# Mutating a nanobody against a winged helix-turn-helix regulator

The target is a winged helix-turn-helix transcriptional regulator from Schaedlerella.

Target sequence, possibly a single domain: MVQAEEKGKPEGDITKTTTKTLVKILGLMRERPDITAEELAEEIGITKNGIRYHIKKLKSQGKIVRIDPSKYGQWKVFDE

Starting nanobody, numbered sequentially along the chain: QVQLQESGGGLVQAGGSLRLSCAASGTISYLYRMGWYRQAPGKERELVASITYAGNTKYADSVKGRFTISRDNAKNTVYLQMNSLKPEDTAVYYCAVLAQPPGRLRSYEKYWGQGTQVTVSS

The two are predicted to dock like this:
Amino acid sequence: MVQAEEKGKPEGDITKTTTKTLVKILGLMRERPDITAEELAEEIGITKNGIRYHIKKLKSQGKIVRIDPSKYGQWKVFDE
Amino acid sequence: QVQLQESGGGLVQAGGSLRLSCAASGTISYLYRMGWYRQAPGKERELVASITYAGNTKYADSVKGRFTISRDNAKNTVYLQMNSLKPEDTAVYYCAVLAQPPGRLRSYEKYWGQGTQVTVSS
Repeated sequence: MVQAEEKGKPEGDITKTTTKTLVKILGLMRERPDITAEELAEEIGITKNGIRYHIKKLKSQGKIVRIDPSKYGQWKVFDE
Repeated sequence: QVQLQESGGGLVQAGGSLRLSCAASGTISYLYRMGWYRQAPGKERELVASITYAGNTKYADSVKGRFTISRDNAKNTVYLQMNSLKPEDTAVYYCAVLAQPPGRLRSYEKYWGQGTQVTVSS
């Protein structure tokens, strides 16, 4: 069954699990600003699409931005 | 260069416990994956457990529920708590790390410890 529009949701308390994952993503971006979505997925143990979803959310919240895009990019994490 | 210092091996009776430690030192930009492999006489080296910087763990089926891997990122140290040890766990245990050296973006190198003997007697 194809569920392209209904991305596989985590069961249970999504808000609690999502918050822990977002903290890990931010911490990894600070430790390795050149980290890729593929590397984030492997580090945390979730799918690449899951990582891309969280990155999109963090960007929309103004918590991260990708800088220096010409040769390679780096993450800038805003602490507030 | 990365250097690995293993400790905690030795001789133990079946059912006992040991805790292995491995501290990484040297010029390291990012210590991505740390883990333990083992090799018994006449057998191939096999993964026992590994853990990423963010805490994602993997275990060999033969050790699940008995062994626990953890790491302290501030000390660049990985630990293997081995409980309920069996004679089949007898092997040389090798620490291994996958690390990014400074100035080498998207480049990981694998480093091995010298090995520590674990002997489980009945």

Every structure and effect described here is a computed prediction, not a measurement.

## Round 1: threonine 52 to aspartate

In our computational screen, mutating the binder's threonine 52 to aspartate is predicted to weaken binding. In the parent, this CDR2 threonine packs against target Glu43 and hydrogen-bonds to its side chain and backbone. The mutant has no reliable pose, plausibly because aspartate replaces a hydrogen-bond donor with a charge that repels Glu43. The starting design remains the parent.

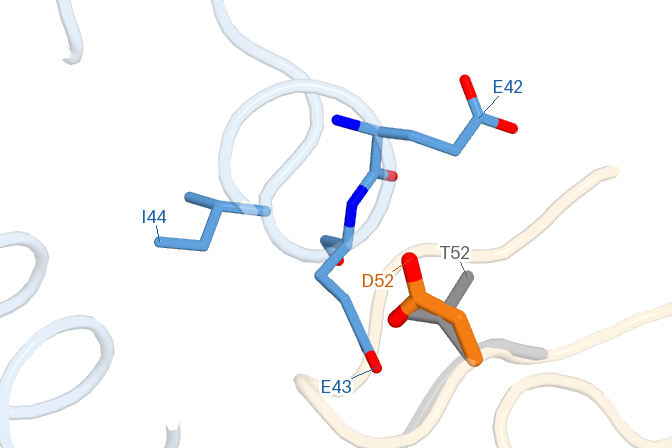
Threonine 52 (gray) to aspartate (orange), overlaid on the parent's pose, with target Glu42, Glu43 and Ile44 in blue. The close-ups each come from a single predicted structure, whose polar contacts are dashed; some don't hold up in repeat predictions, and the text doesn't count them.

## Round 2: tyrosine 30 to glutamate, lysine 58 to phenylalanine

Consider tyrosine 30 to glutamate with lysine 58 to phenylalanine, a pair that worsens predicted binding. Tyr30 in CDR1 rests on target Glu31 and Arg32 and hydrogen-bonds to Glu43, while Lys58 in CDR2 forms a salt bridge with target Glu42. The model cannot place the mutant confidently. Both mutations make the binder more negative near target acids, so either could be responsible. Neither is kept.

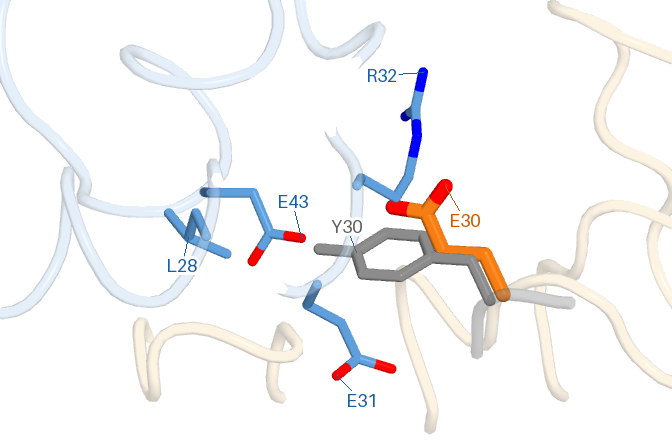
Tyrosine 30 to glutamate, overlaid on the parent's pose near target Glu31, Arg32 and Glu43.

## Round 3: arginine 33 to serine, leucine 105 to phenylalanine

If arginine 33 to serine and leucine 105 to phenylalanine are tested together, predicted binding should fall behind the parent's. Arg33 in CDR1 pairs with target Glu42, and Leu105 in CDR3 lies against target Asp34 and Tyr72. No dependable pose emerges. Serine cannot form the salt bridge, a likely cost, though phenylalanine may also contribute. The parent stays.

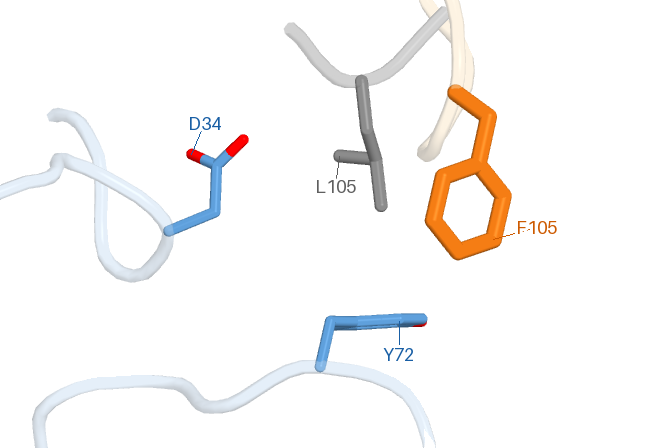
Leucine 105 to phenylalanine, overlaid on the parent's pose beside target Asp34 and Tyr72.

## Round 4: tyrosine 53 to asparagine, glycine 55 to tyrosine

Our screen predicts weaker binding for tyrosine 53 to asparagine with glycine 55 to tyrosine. In CDR2, Tyr53 packs on target Leu28 and Glu31 and hydrogen-bonds through its backbone to Glu43, which Gly55 only grazes. The mutant's placement is uncertain. Losing the ring or crowding the glycine's place in the loop could explain the result, and both mutations are dropped.

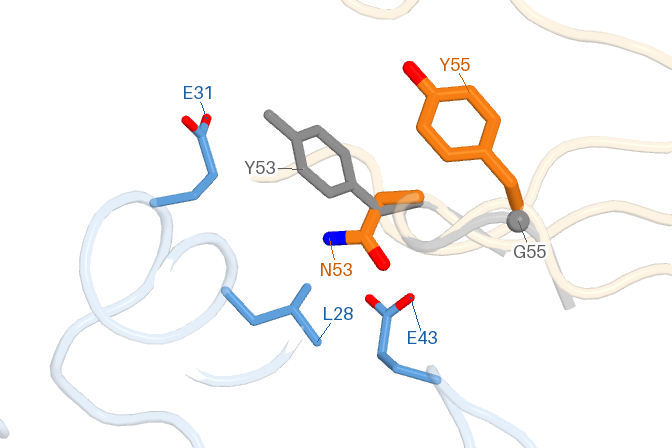
Tyrosine 53 to asparagine and glycine 55 to tyrosine, overlaid on the parent's pose near target Leu28, Glu31 and Glu43.

## Round 5: tyrosine 32 to glutamate, glycine 55 to arginine

Take tyrosine 32 to glutamate with glycine 55 to arginine, which together reduce modelled binding. The binder's Tyr32, in CDR1, leans on target Glu43, so glutamate here could bring like charges together. Arginine also replaces the flexible Gly55. Without a trustworthy pose or separate mutants, the cause stays open. The parent is unchanged.

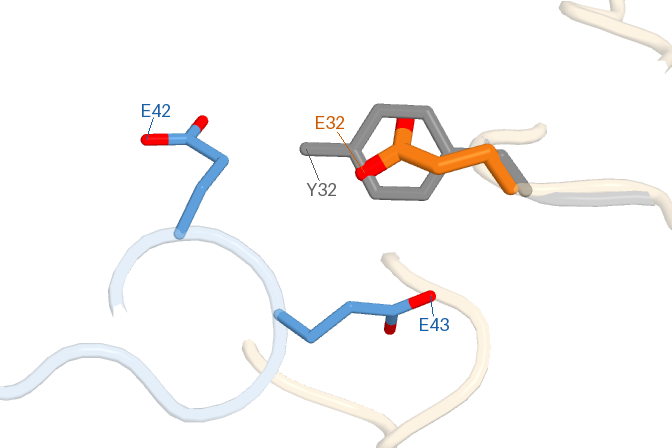
Tyrosine 32 to glutamate, overlaid on the parent's pose beside target Glu42 and Glu43.

## Round 6: tyrosine 53 to isoleucine

Tested alone, tyrosine 53 to isoleucine is expected to come out behind the parent. The mutant yields no convincing pose. Isoleucine is hydrophobic but branched, so the flat ring's fit against target Leu28 and Glu31 probably matters more than greasiness alone. Tyr53 stays.

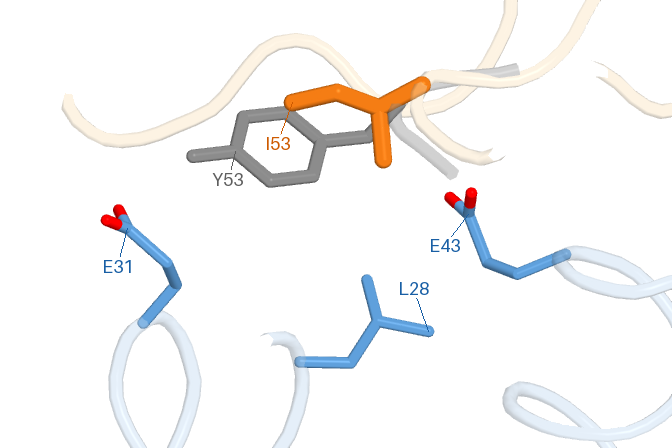
Tyrosine 53 to isoleucine, with target Leu28, Glu31 and Glu43.

## Round 7: tyrosine 30 to asparagine, tyrosine 32 to threonine

In the screen, tyrosine 30 to asparagine with tyrosine 32 to threonine is predicted to strengthen binding. Binder Asn30 still packs on target Arg32 but gives up Glu31 and Glu43. Binder Thr32 only brushes target Arg32 and Glu43. Elsewhere, Tyr53 leaves target Glu31, Ala54 leaves Leu28, and Lys58 loses its salt bridge to Glu42.

These losses do not explain the gain, though smaller CDR1 side chains may let the binder settle differently. The double mutant becomes the parent.

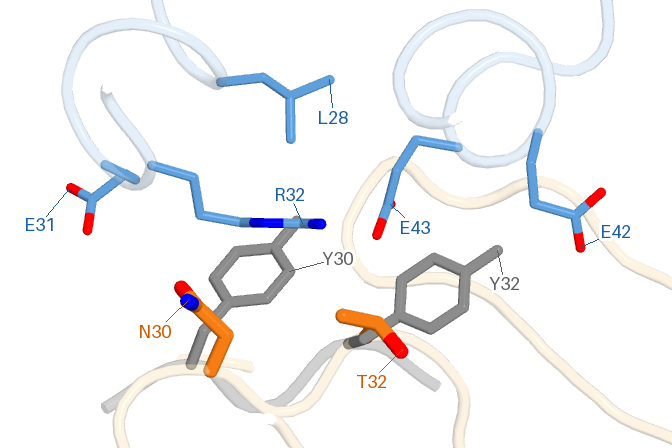
Tyrosine 30 to asparagine and tyrosine 32 to threonine, with target Leu28, Glu31, Arg32, Glu42 and Glu43.

## Round 8: leucine 105 to glutamate

Consider leucine 105 to glutamate, which leaves predicted binding about the same. Leucine packs on target Asp34, whereas glutamate finds no lasting partner. That packing therefore seems to contribute little. The mutation is not carried forward.

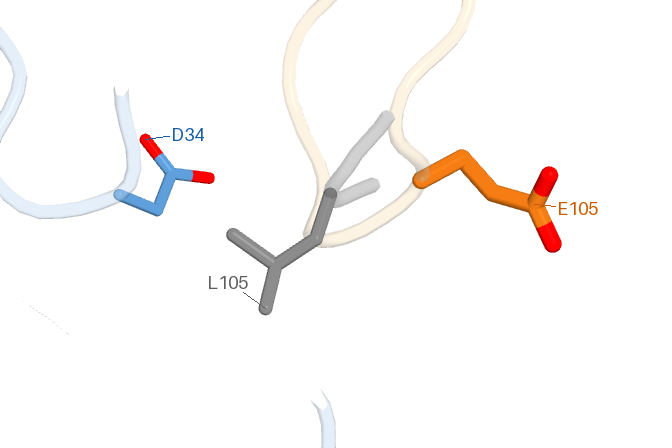
Leucine 105 to glutamate, with target Asp34.

## Round 9: alanine 54 to threonine

If alanine 54 to threonine is tested, modelled binding should land far behind the parent's. Ala54 in CDR2 packs against target Glu43 and Ile44, and its backbone hydrogen-bonds to Lys24 and Glu43. The mutant cannot be placed reliably. With the backbone this close to the target, there is probably no room for a branched side chain. Alanine stays.

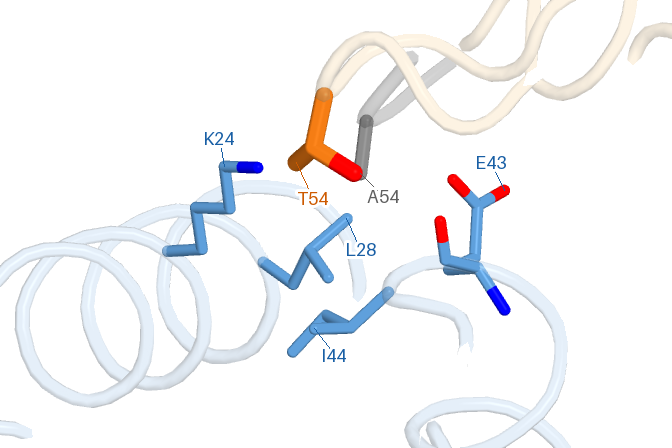
Alanine 54 to threonine, with target Lys24, Leu28, Glu43 and Ile44.

## Round 10: threonine 32 to asparagine, asparagine 56 to glutamate

The screen predicts much weaker binding for threonine 32 to asparagine with asparagine 56 to glutamate. Binder Thr32 hardly meets the target, but Asn56 in CDR2 hydrogen-bonds to the backbone of target Glu42 and packs on Ile44 and Gly45. No credible pose results. Glutamate cannot donate a hydrogen bond to a backbone carbonyl, making it the likelier cause, although it is not tested alone. Both mutations are discarded.

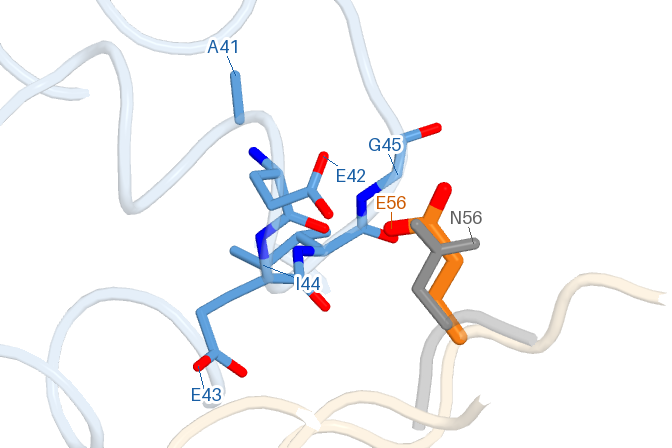
Asparagine 56 to glutamate, overlaid on the parent's pose beside target Glu42, Ile44 and Gly45.

## Round 11: arginine 33 to phenylalanine

Now take arginine 33 to phenylalanine, which sharply worsens predicted binding. An uncharged ring cannot reproduce the salt bridge to target Glu42, and the pose becomes unreliable. This single mutation supports the suspicion from round 3 that the charge pair matters. Arg33 is retained.

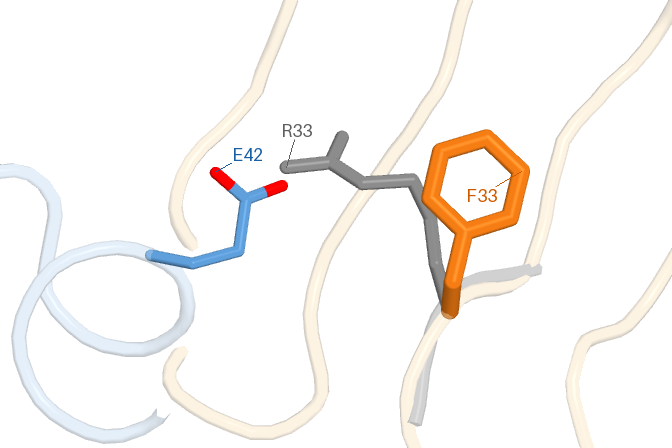
Arginine 33 to phenylalanine, overlaid on the parent's pose beside target Glu42.

## Round 12: asparagine 30 to tyrosine, leucine 105 to proline, lysine 110 to glutamine

Tested together, asparagine 30 to tyrosine, leucine 105 to proline and lysine 110 to glutamine are expected to come out ahead of the parent. The restored Tyr30 packs on target Arg32, as asparagine does. Pro105 shifts from target Asp34 to Thr36 and Tyr72, while CDR3 position 110 has no stable contact before or after.

Elsewhere in CDR3, Gln100 gains hydrogen bonds to target Arg32 and Glu39, and the Gly103 backbone gains one to Asp34, while Arg106 leaves Tyr72. Proline may hold the loop in a useful shape, but no mutation can be credited alone. All three enter the new parent.

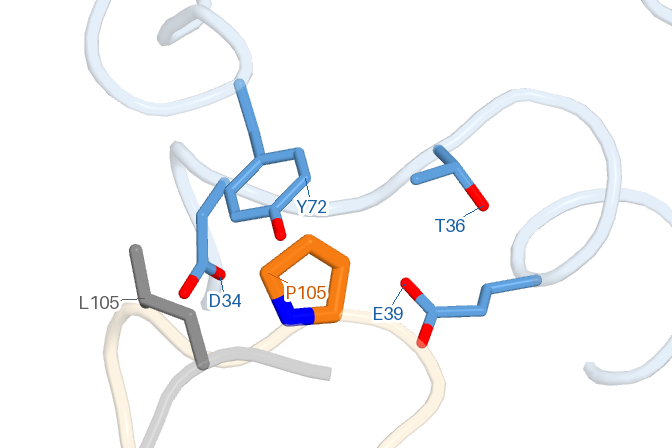
Leucine 105 to proline, with the old binder laid onto the new pose near target Asp34, Thr36, Glu39 and Tyr72.

## Round 13: threonine 32 to arginine

In our screen, threonine 32 to arginine is predicted to weaken binding greatly. Where threonine makes only glancing contact, the binder's arginine forms salt bridges with target Glu39 and Glu42. However, it also approaches the target's own Arg32, a like charge, and the hydrogen bonds from Gln100 to target Glu39 and from Gly103 to Asp34 disappear. Repulsion and disturbance of CDR3 plausibly outweigh the new bridges. Thr32 stays.

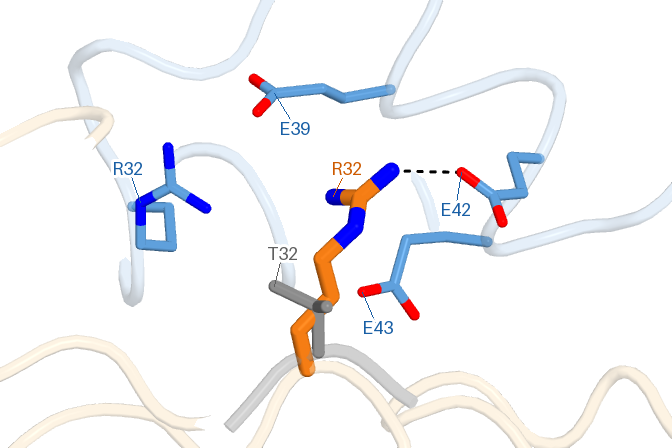
Threonine 32 to arginine, with target Arg32, Glu39, Glu42 and Glu43.

## Round 14: glycine 55 to asparagine, glutamine 100 to leucine, tyrosine 108 to leucine

Consider glycine 55 to asparagine, glutamine 100 to leucine and tyrosine 108 to leucine, which together make modelled binding far worse. Leu100 loses glutamine's hydrogen bonds to target Arg32 and Glu39. Leu108, also in CDR3, packs on target Glu39 and Glu42 but lacks tyrosine's hydrogen bond to Glu39. Asn55 just skims target Lys24.

The binder shifts, and Asn56 loses its hold on the target's Glu42 backbone and Ile44. Hydrophobic groups probably suit this charged patch poorly, though Asn55 may share the blame. None is kept.

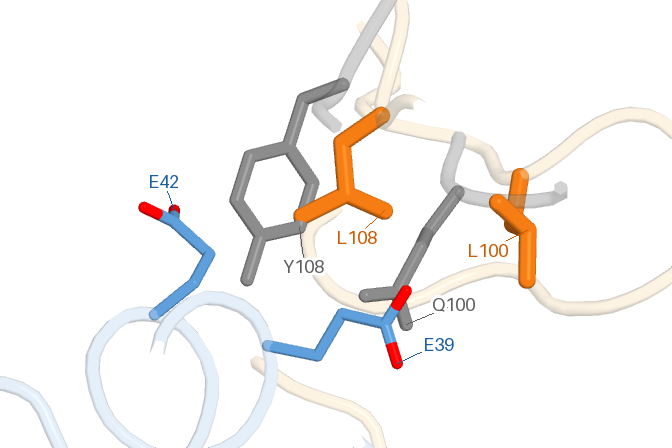
Glutamine 100 and tyrosine 108 to leucine, with the old binder laid onto the new pose near target Glu39 and Glu42.

## Round 15: glycine 55 to leucine, glycine 103 to arginine, tyrosine 108 to phenylalanine

If glycine 55 to leucine, glycine 103 to arginine and tyrosine 108 to phenylalanine are combined, predicted binding should trail the parent's by a wide margin. Neither Leu55 nor Arg103 holds a target contact, and the Gly103 backbone bond to target Asp34 is gone. Phe108, lacking a hydroxyl, leaves target Glu39 for Arg32. The lost hydrogen bonds or altered loop shapes could each be responsible. The parent stands.

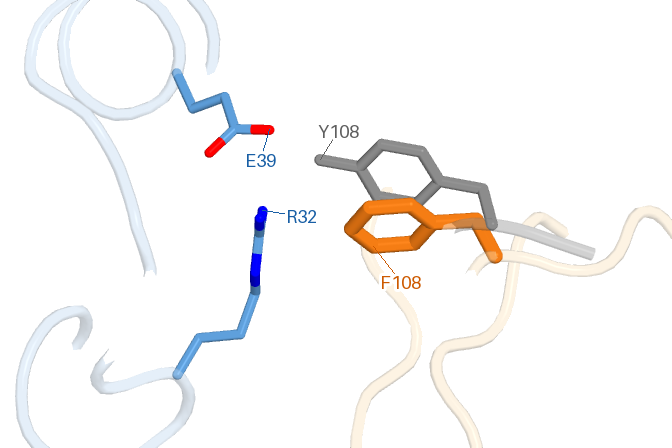
Tyrosine 108 to phenylalanine, with the old binder laid onto the new pose near target Arg32 and Glu39.

## Round 16: glutamine 100 to arginine

The screen predicts stronger binding for glutamine 100 to arginine. Glutamine's hydrogen bonds to target Arg32 and Glu39 give way to salt bridges with Asp34 and Glu39, so a long, positive side chain appears well matched to these acids. Tyr30 also gains packing and a hydrogen bond with target Asp34, and the binder's Leu31 backbone bonds to target Arg32, although Arg106 loses a backbone bond to Glu39. The mutation is kept.

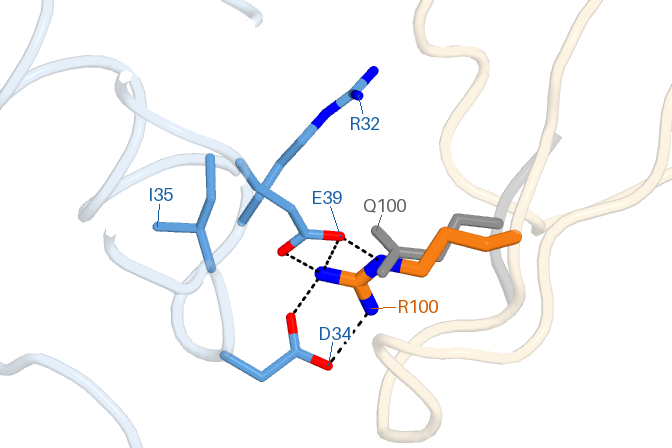
Glutamine 100 to arginine, with target Arg32, Asp34, Ile35 and Glu39.

## What the predictions favor

The best design comes from round 16. It has a confidently modelled interface and is predicted to bind far better than the start, differing by Thr32, Arg100, Pro105 and Gln110.

Final sequence: QVQLQESGGGLVQAGGSLRLSCAASGTISYLTRMGWYRQAPGKERELVASITYAGNTKYADSVKGRFTISRDNAKNTVYLQMNSLKPEDTAVYYCAVLARPPGRPRSYEQYWGQGTQVTVSS

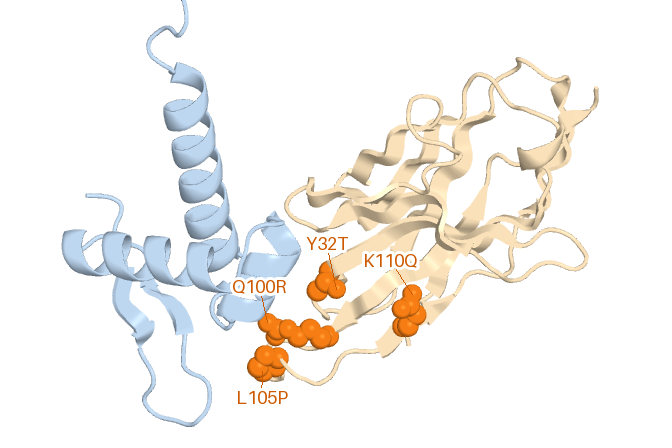
The final complex, with the target in pale blue, the binder in pale orange and side chains that differ from the start as orange spheres.

The predictions favor well-placed positive charge against this largely acidic surface: binder Arg33 for target Glu42, and Arg100 for Asp34 and Glu39. Around target Glu43, they favor a close-fitting CDR2, with a hydroxyl at 52, an aromatic ring at 53 against target Leu28, a small side chain at 54 and, less certainly, an amide at 56.

Binder Tyr108 and Gly103 supply hydrogen bonds to target Glu39 and Asp34, and both look worth keeping, as does Gly55, though none is mutated alone. Positions 30 and 105 appear more tolerant.

The predictions argue against acids facing target Glu42 and Glu43, added bulk at binder position 54, and hydrophobic replacements for the partners of target Glu39. They also disfavor arginine at binder position 32, where a modest threonine fares better: a new salt bridge may not pay if it brings like charges together or displaces other contacts.